Student: The target is an anti-sigma factor antagonist from Actinomycetota: MNPAPFEATAAKLDDGVRVIAIRGELDLSTAADLEAPLEDAVAAGDSSVLIDLTGCEFIDSTGIALIVRAWQRLDGADGNGRLVICCPNEQVRRVLEITGLNLSIPIHDSRDESLAALRS

The starting design is a 65-residue minibinder: MTAKEAKEMIEEFLKKNFPDEALIDLAFKLLDRIENDEDEDEETIIDKLLELYEGFQRLHERELQ

Backbone model:
């Protein structure tokens, strides 16, 4: 069985949270599809961004680095926004955690928890 | 081995195998935080550093495949 194609979709919720949802495998060959909506969020000056990895089946260091670069521009020293991650898949979440990403970027087990964190 | 020696070994591994500057910067800050944890003894610090090292080794191995 062939893996599902990668998809990154973006939507802005009623309260201004931008949700960027991922489906498939995030790696060097698919990173550009995630980079585009992240660049849009940075250019728009969004104050609240959720990267929703619920549909993400695989992530490598290229995908992690992309998220870190976006975080630095939105939530880090260069920006005034907030970025959080929703990642219920334990294998993907473990990869984020073994690189220590969770110590800088909040990672939640559900979209509801993630949105609550951004809305509080 | 000392916590400092473990940290330096991991830093060399990361620079060699994960050249993205943003990822490296984040990883190095984490290593510094672990090594300089005033509330932990050196044996625990070394264990945490080596656990992180194993994690990056597994990530690197996955990416070679």
């Amino acid at each position: 069985m062939n893996p599902a194609p990668f998809e990154a979709t973006a939507a802005k919720l009623d309260d201004g949270v931008r949700v960027i949802a991922i489906r498939g495998e995030l790696d060097l060959s698919t990173a550009a599809d995630l980079e585009a909506p992240l660049e849009d969020a940075v250019a728009a000056g969004d104050s609240s961004v959720l990267i929703d990895l619920t549909g993400c089946e695989f992530i490598d260091s290229t995908g992690i680095a992309l998220i870190v670069r976006a975080w630095q521009r939105l939530d880090g020293a260069d920006g005034n926004g907030r970025l959080v991650i929703c990642c219920p898949n334990e294998q993907v979440r473990r990869v984020l955690e073994i690189t220590g990403l969770n110590l800088s970027i909040p990672i939640h087990d559900s979209r509801d928890e993630s949105l609550a964190a951004l809305r509080s | 081995m000392t916590a400092k020696e473990a940290k330096e070994m991991i830093e060399e591994f990361l620079k060699k195998n994960f050249p993205d500057e943003a990822l490296i910067d984040l990883a190095f800050k984490l290593l510094d935080r672990i090594e300089n944890d005033e509330d932990e003894d050196e044996e625990t610090i070394i264990d945490k550093l080596l656990e992180l090292y194993e994690g990056f080794q597994r990530l690197h191995e996955r990416e070679l495949q």

Where do they meet?

Tutor: Every structure and outcome here is predicted, not measured. The binder's second helix lays A22, L26 and L30 against a largely hydrophobic surface including target V68, L101 and L103. In the preceding loop, F18 touches target S61, and D20 forms a salt bridge with target R69. On the third helix, F56 meets target T99, R62 meets target F58, and E63 hydrogen-bonds to target S61. Residues belong to the binder unless I call them the target's.

Student: Does L23I+E63Y reduce the binder's hold?

Tutor: Yes, the predicted hold is greatly reduced, so the starting design stays. L23 only grazes the target, but E63 hydrogen-bonds to both the backbone and side chain of target S61. Bulky tyrosine probably cannot reproduce that arrangement, though the mutant has no reliable placement to inspect.

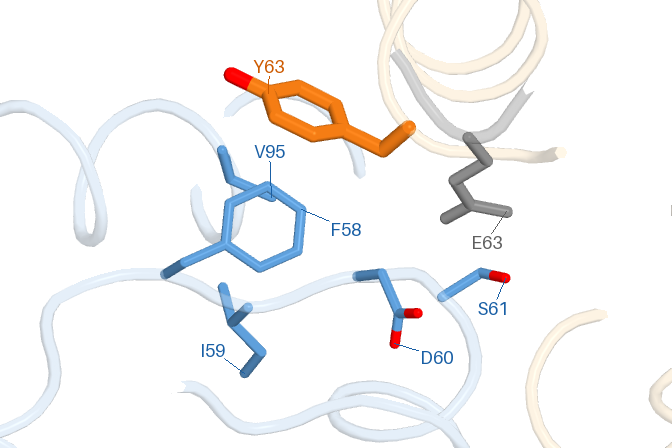
E63Y near target D60 and S61, with the old side chain gray, the new one orange and target residues blue. Only one of the repeated predictions is pictured each time, with dashes for its possible hydrogen bonds; the text follows the consensus of the predictions, so the two can differ.

Student: Rate A27V+L30H: helps, hurts, or neutral?

Tutor: It helps greatly in the prediction, and both mutations carry forward. V27 reaches target T99, where alanine has no steady contact, and H30 trades target L103 for T99 and G100. L52 and F56 also gain target I98. Fuller coverage of this target helix end may explain the gain, but neither mutation can take sole credit.

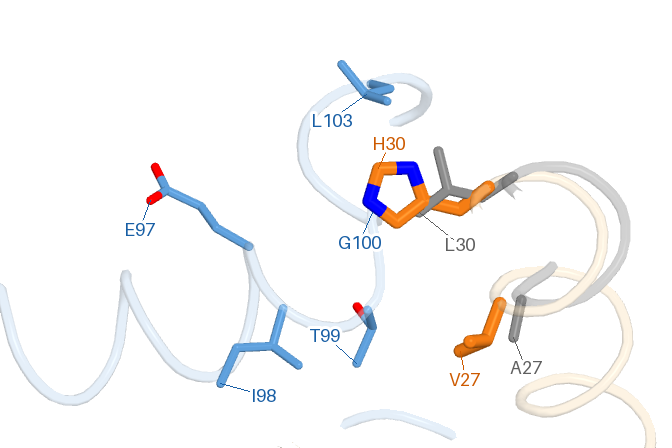
A27V+L30H beside target I98, T99, G100 and L103.

Student: Does L26P+G55D give the target a stronger partner than the best design so far?

Tutor: No, a weaker one is predicted. Position 26 exchanges target L101 for V68, while D55 gains a salt bridge with target R94 and packing against target I98. Proline lacks the backbone hydrogen a helix needs, which may outweigh those additions.

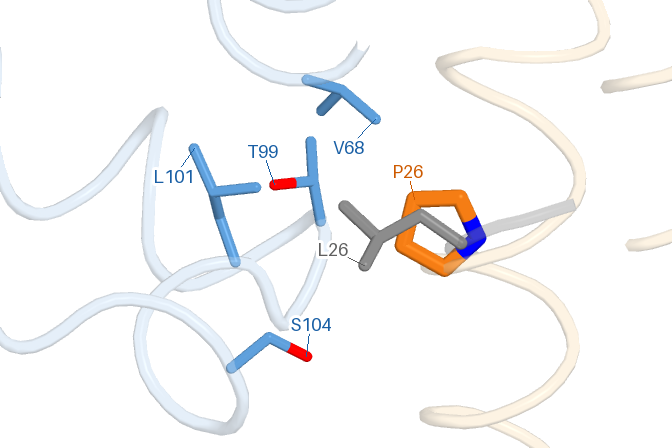
L26P among target V68, T99 and L101.

Student: Does R33K+L59I make the binder stick better?

Tutor: No, predicted binding is worse. Position 33 stays positive and peripheral. L59 touches target D60 and V95, whereas isoleucine keeps only the latter, suggesting that branching nearer the backbone fits less well.

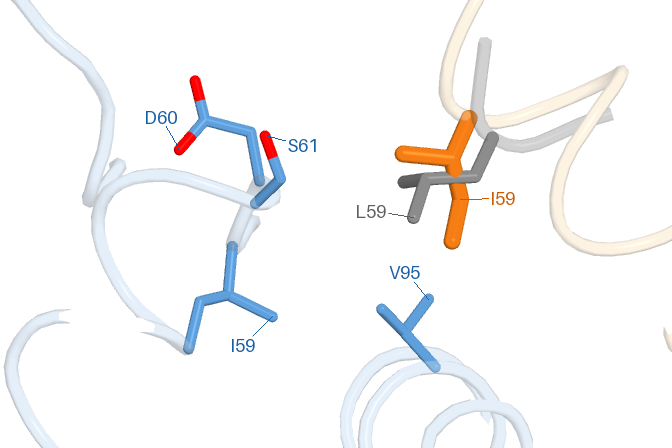
L59I near target D60 and V95.

Student: Does L52F+L59F push affinity up or down?

Tutor: Down sharply, by prediction. F59 keeps leucine's contacts and adds target S61, but F52 nearly loses target I98, and H30 leaves target T99. The two larger rings may disturb the fit around them.

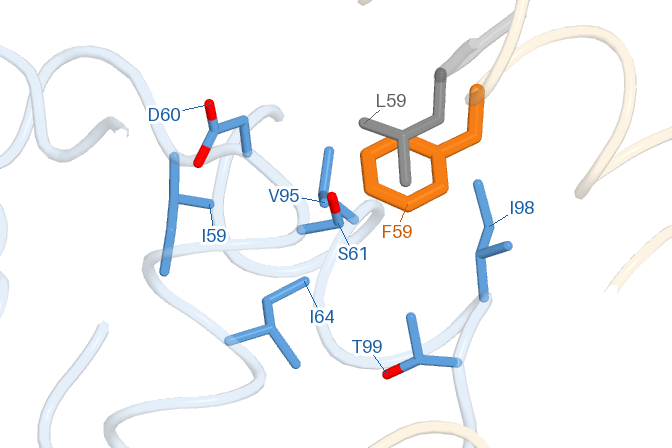
L59F near target D60, S61 and V95.

Student: Could H30S+R62I cost the binder some grip?

Tutor: Yes, the modelled grip loosens greatly. S30 hydrogen-bonds to the backbone of target G100 but gives up histidine's packing on target T99 and G100. I62 settles against target F58, while L23 loses target S61 and T99. A small polar group seems a poor substitute for the ring.

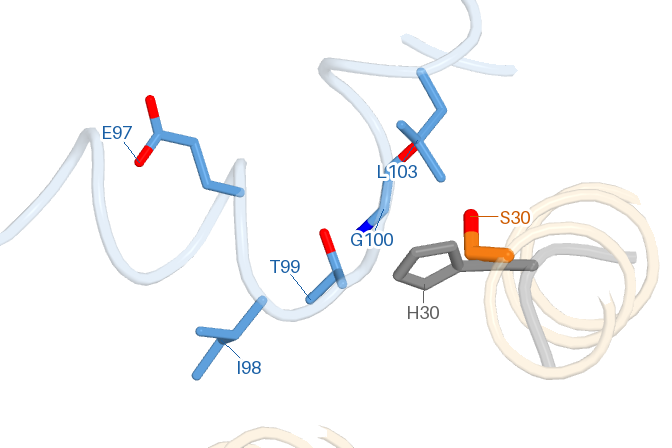
H30S beside target T99 and G100.

Student: Does V27A+R33E reduce the hold?

Tutor: Yes, the computed hold is reduced. Alanine only brushes target T99, and H30 loses that contact too. E33 reverses a charge but remains at the margin. This suggests that valine's two extra methyl groups fill useful space.

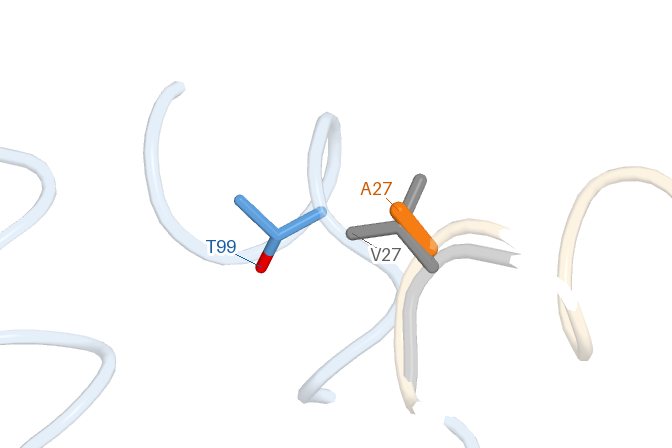
V27A beside target T99.

Student: How does V27P+L50E rate?

Tutor: It is predicted to hurt badly. P27 still touches target T99, and position 50 has no lasting contact either way. However, H30 loses target T99 and L52 loses target I98. Proline may distort the helix, and replacing leucine with a charge may unsettle the binder's fold.

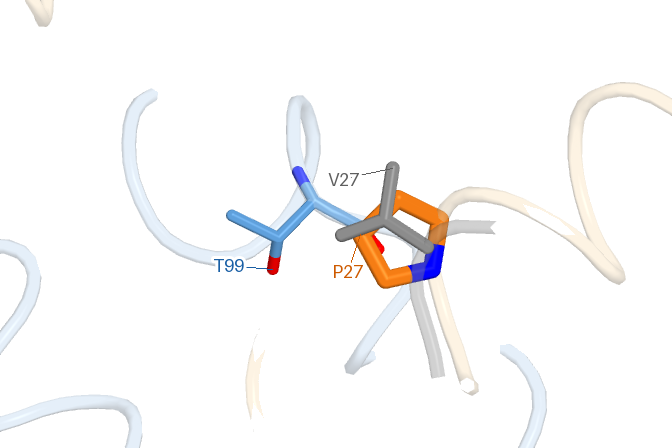
V27P beside target T99.

Student: Does F56Y+R62L make a stronger partner?

Tutor: No, the prediction is a weaker one. Y56 hydrogen-bonds to the backbone of target T99 but loses target I98, and L62 gives up arginine's faint contact with target F58. The binder shifts, with L26 leaving target L101 for W71. Satisfying the new hydroxyl may come at the expense of packing.

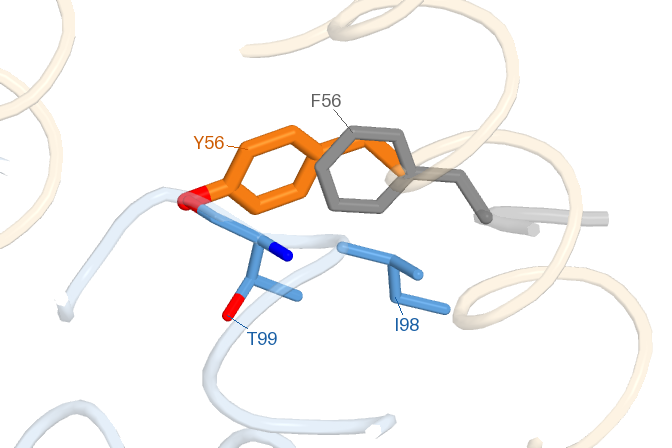
F56Y beside target I98 and T99.

Student: Does F18L+R33A improve sticking?

Tutor: No, computed binding is much worse. Leucine scarcely reaches target S61, where phenylalanine rests, and alanine loses arginine's light touch on target G100 and L103. The binder's R58 also comes near target R94, another positive charge. Trimming both edges may matter, though these modest changes do not clearly explain so large a drop.

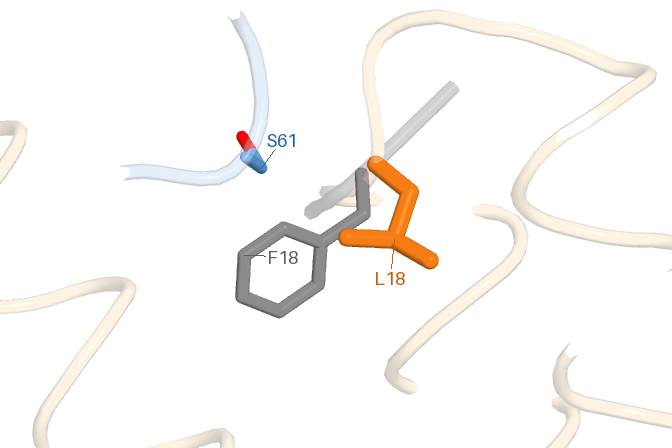
F18L beside target S61.

Student: Which way does V27Q+R62Y move affinity?

Tutor: Far down, in the prediction. Q27 still meets target T99, and Y62 lies more fully against target F58, but H30 loses target T99. Long, polar glutamine may suit this spot less well than compact valine.

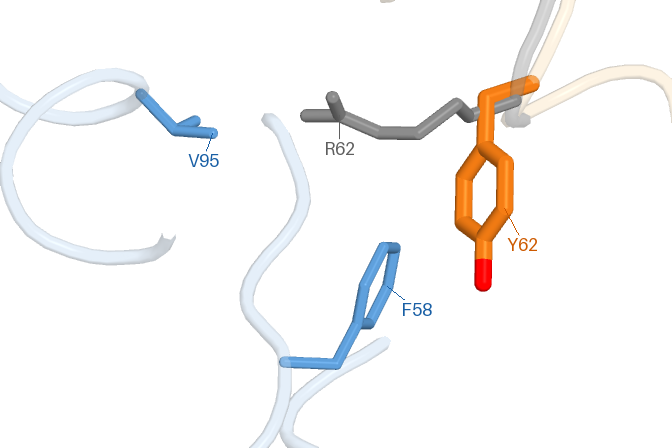
R62Y near target F58 and V95.

Student: Could D20V+E63K loosen the grip?

Tutor: Yes, the expected grip loosens severely, and the mutant cannot be placed with confidence. Valine cannot keep D20's salt bridge with target R69. Lysine might look attractive beside negative target D60, but it cannot accept hydrogen bonds from target S61 as glutamate can. Either loss could be responsible.

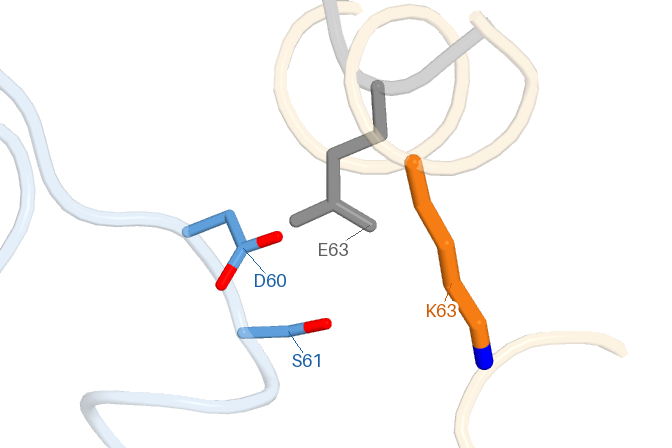
E63K near target D60 and S61.

Student: Does A22P+L59F weaken the hold?

Tutor: Yes, the predicted hold is far weaker. Beforehand, A22 sits against target V68 and R69, and L59 against target D60 and V95. Afterward, no dependable arrangement emerges. Proline may alter the helix, and F59 again accompanies a loss, but neither effect is isolated.

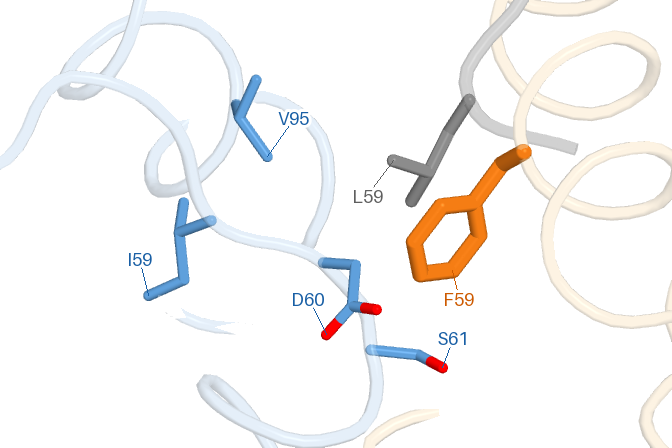
L59F beside target D60, S61 and V95.

Student: Is R33V+R62V helpful, harmful, or neutral?

Tutor: Harmful, according to the prediction. V33 loses arginine's glancing contacts, V62 gains packing against target F58, and L23 leaves target S61. Valine favors helices less than arginine does, which might cost more than the new contact returns.

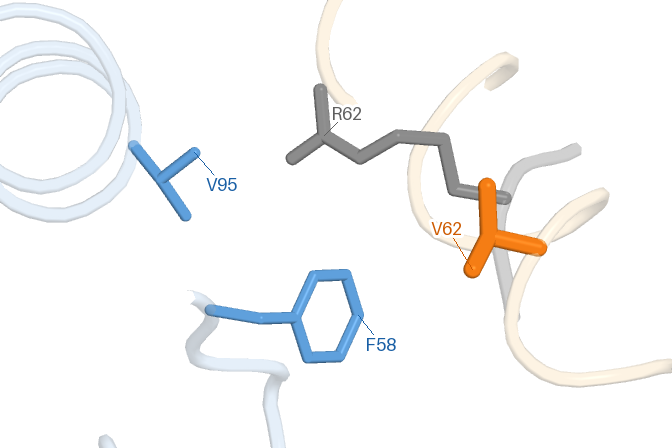
R62V near target F58 and V95.

Student: Does V27L+H30F offer the target a stronger partner?

Tutor: No, a far weaker one is expected, with no trustworthy bound structure. V27 and H30 sit about a helical turn apart and share target T99, so enlarging both may crowd that patch.

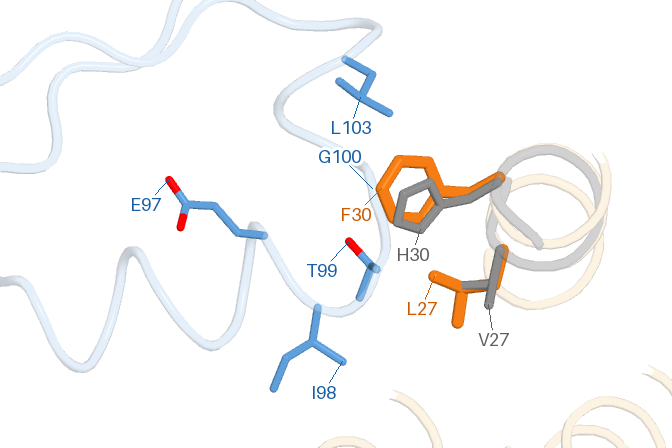
V27L+H30F laid onto the earlier design's pose, near target T99, G100 and L103.

Student: Does A22V+H30Y make the binder stick better?

Tutor: Yes, predicted binding improves, making this the best design so far. V22 keeps alanine's contacts with target V68 and R69. Y30 retains target T99 and G100 and adds target I98 and L103, although D20 loses target A65. A broad ring with a polar tip plausibly suits this mixture of hydrophobic side chains and exposed backbone, but V22 may contribute too.

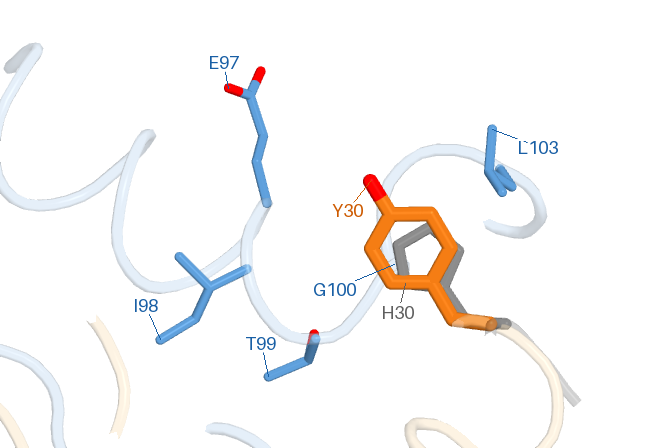
H30Y among target I98, T99, G100 and L103.

Student: Does R33K+I46V send affinity up or down?

Tutor: Neither direction, the prediction suggests, so neither mutation is kept. R33 now rests on target L103, and lysine does likewise. Position 46 makes no steady contact in either form. This hints that L59I is the costly half of R33K+L59I, although the surrounding sequence differs.

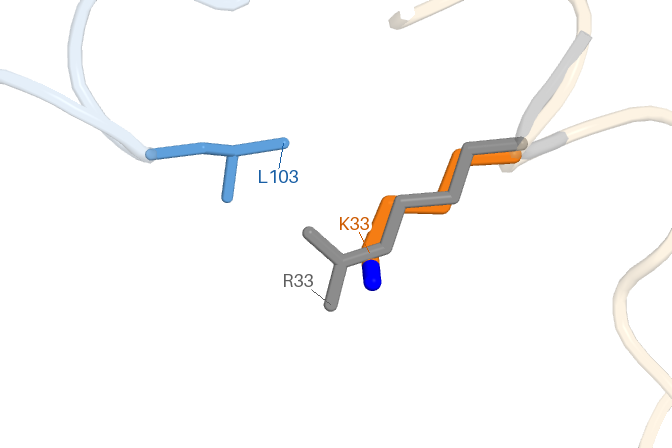
R33K beside target L103.

Student: Could L23F+T44E cost some grip?

Tutor: No, the modelled grip tightens, and both mutations carry forward. F23 keeps target S61 and T99 while reaching target I64, and D20 and V22 both gain target A65. Position 44 stays off the interface, so the ring filling hydrophobic space is the likelier explanation, though unproven. F56 gives up target T99.

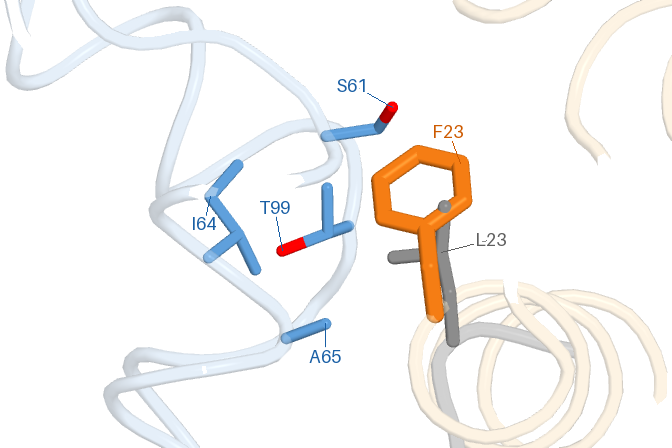
L23F among target S61, I64, A65 and T99.

Student: Does V22I+F56D reduce the hold?

Tutor: Yes, the computed hold falls steeply. V22 touches target A65, V68 and R69, and F56 touches target I98, but the mutant sits differently and neither replacement makes steady contact. Putting a charge against hydrophobic target I98 is a plausible cause, and extra bulk at position 22 may add to it.

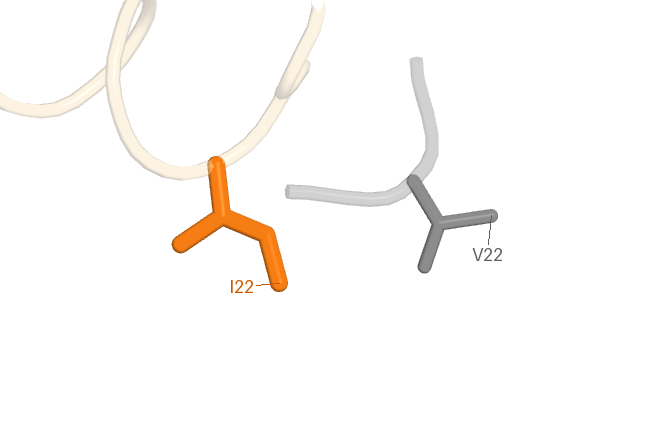
V22I with the old binder laid onto the new pose, and no target residue near enough to draw.

Student: Which design is best overall?

Tutor: The one carrying A22V+L23F+A27V+L30Y+T44E, predicted to bind far better than the start and with a confidently modelled interface: MTAKEAKEMIEEFLKKNFPDEVFIDLVFKYLDRIENDEDEDEEEIIDKLLELYEGFQRLHERELQ

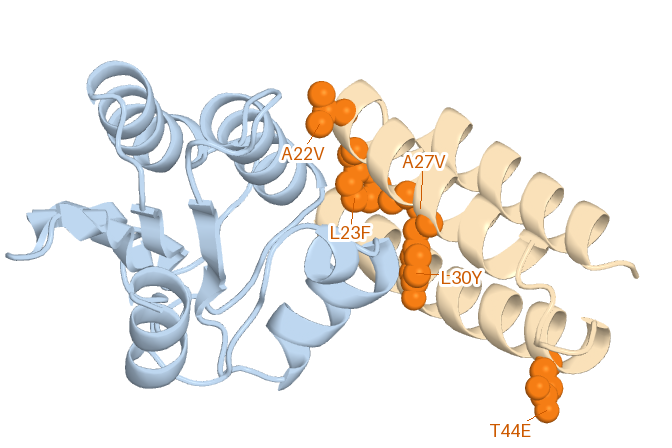
The final complex, with the target pale blue, the binder pale orange and side chains that differ from the start as orange spheres.

Student: What does this target want from a binder?

Tutor: The predictions favor close packing around target I98, T99 and G100: compact valine at 27, tyrosine at 30, and hydrophobic L52 and F56. They favor phenylalanine at 23 reaching target I64, a small hydrophobic residue at 22 against target V68, and leucines at 26 and 59 against target L101 and V95 respectively. Around that core, they retain F18 and two carboxylates, D20 for target R69 and E63 for target S61. Long, positive side chains suit the rim, where R33 meets target L103 and R62 ends up in a salt bridge with target E25.

Because the mutations come in pairs, these individual preferences are inferences. The predictions disfavor proline in the second helix, removing those carboxylates, enlarging 27 and 30 together to leucine and phenylalanine, and adding polarity at 56. Above all, they discourage giving up established packing for one new hydrogen bond or salt bridge.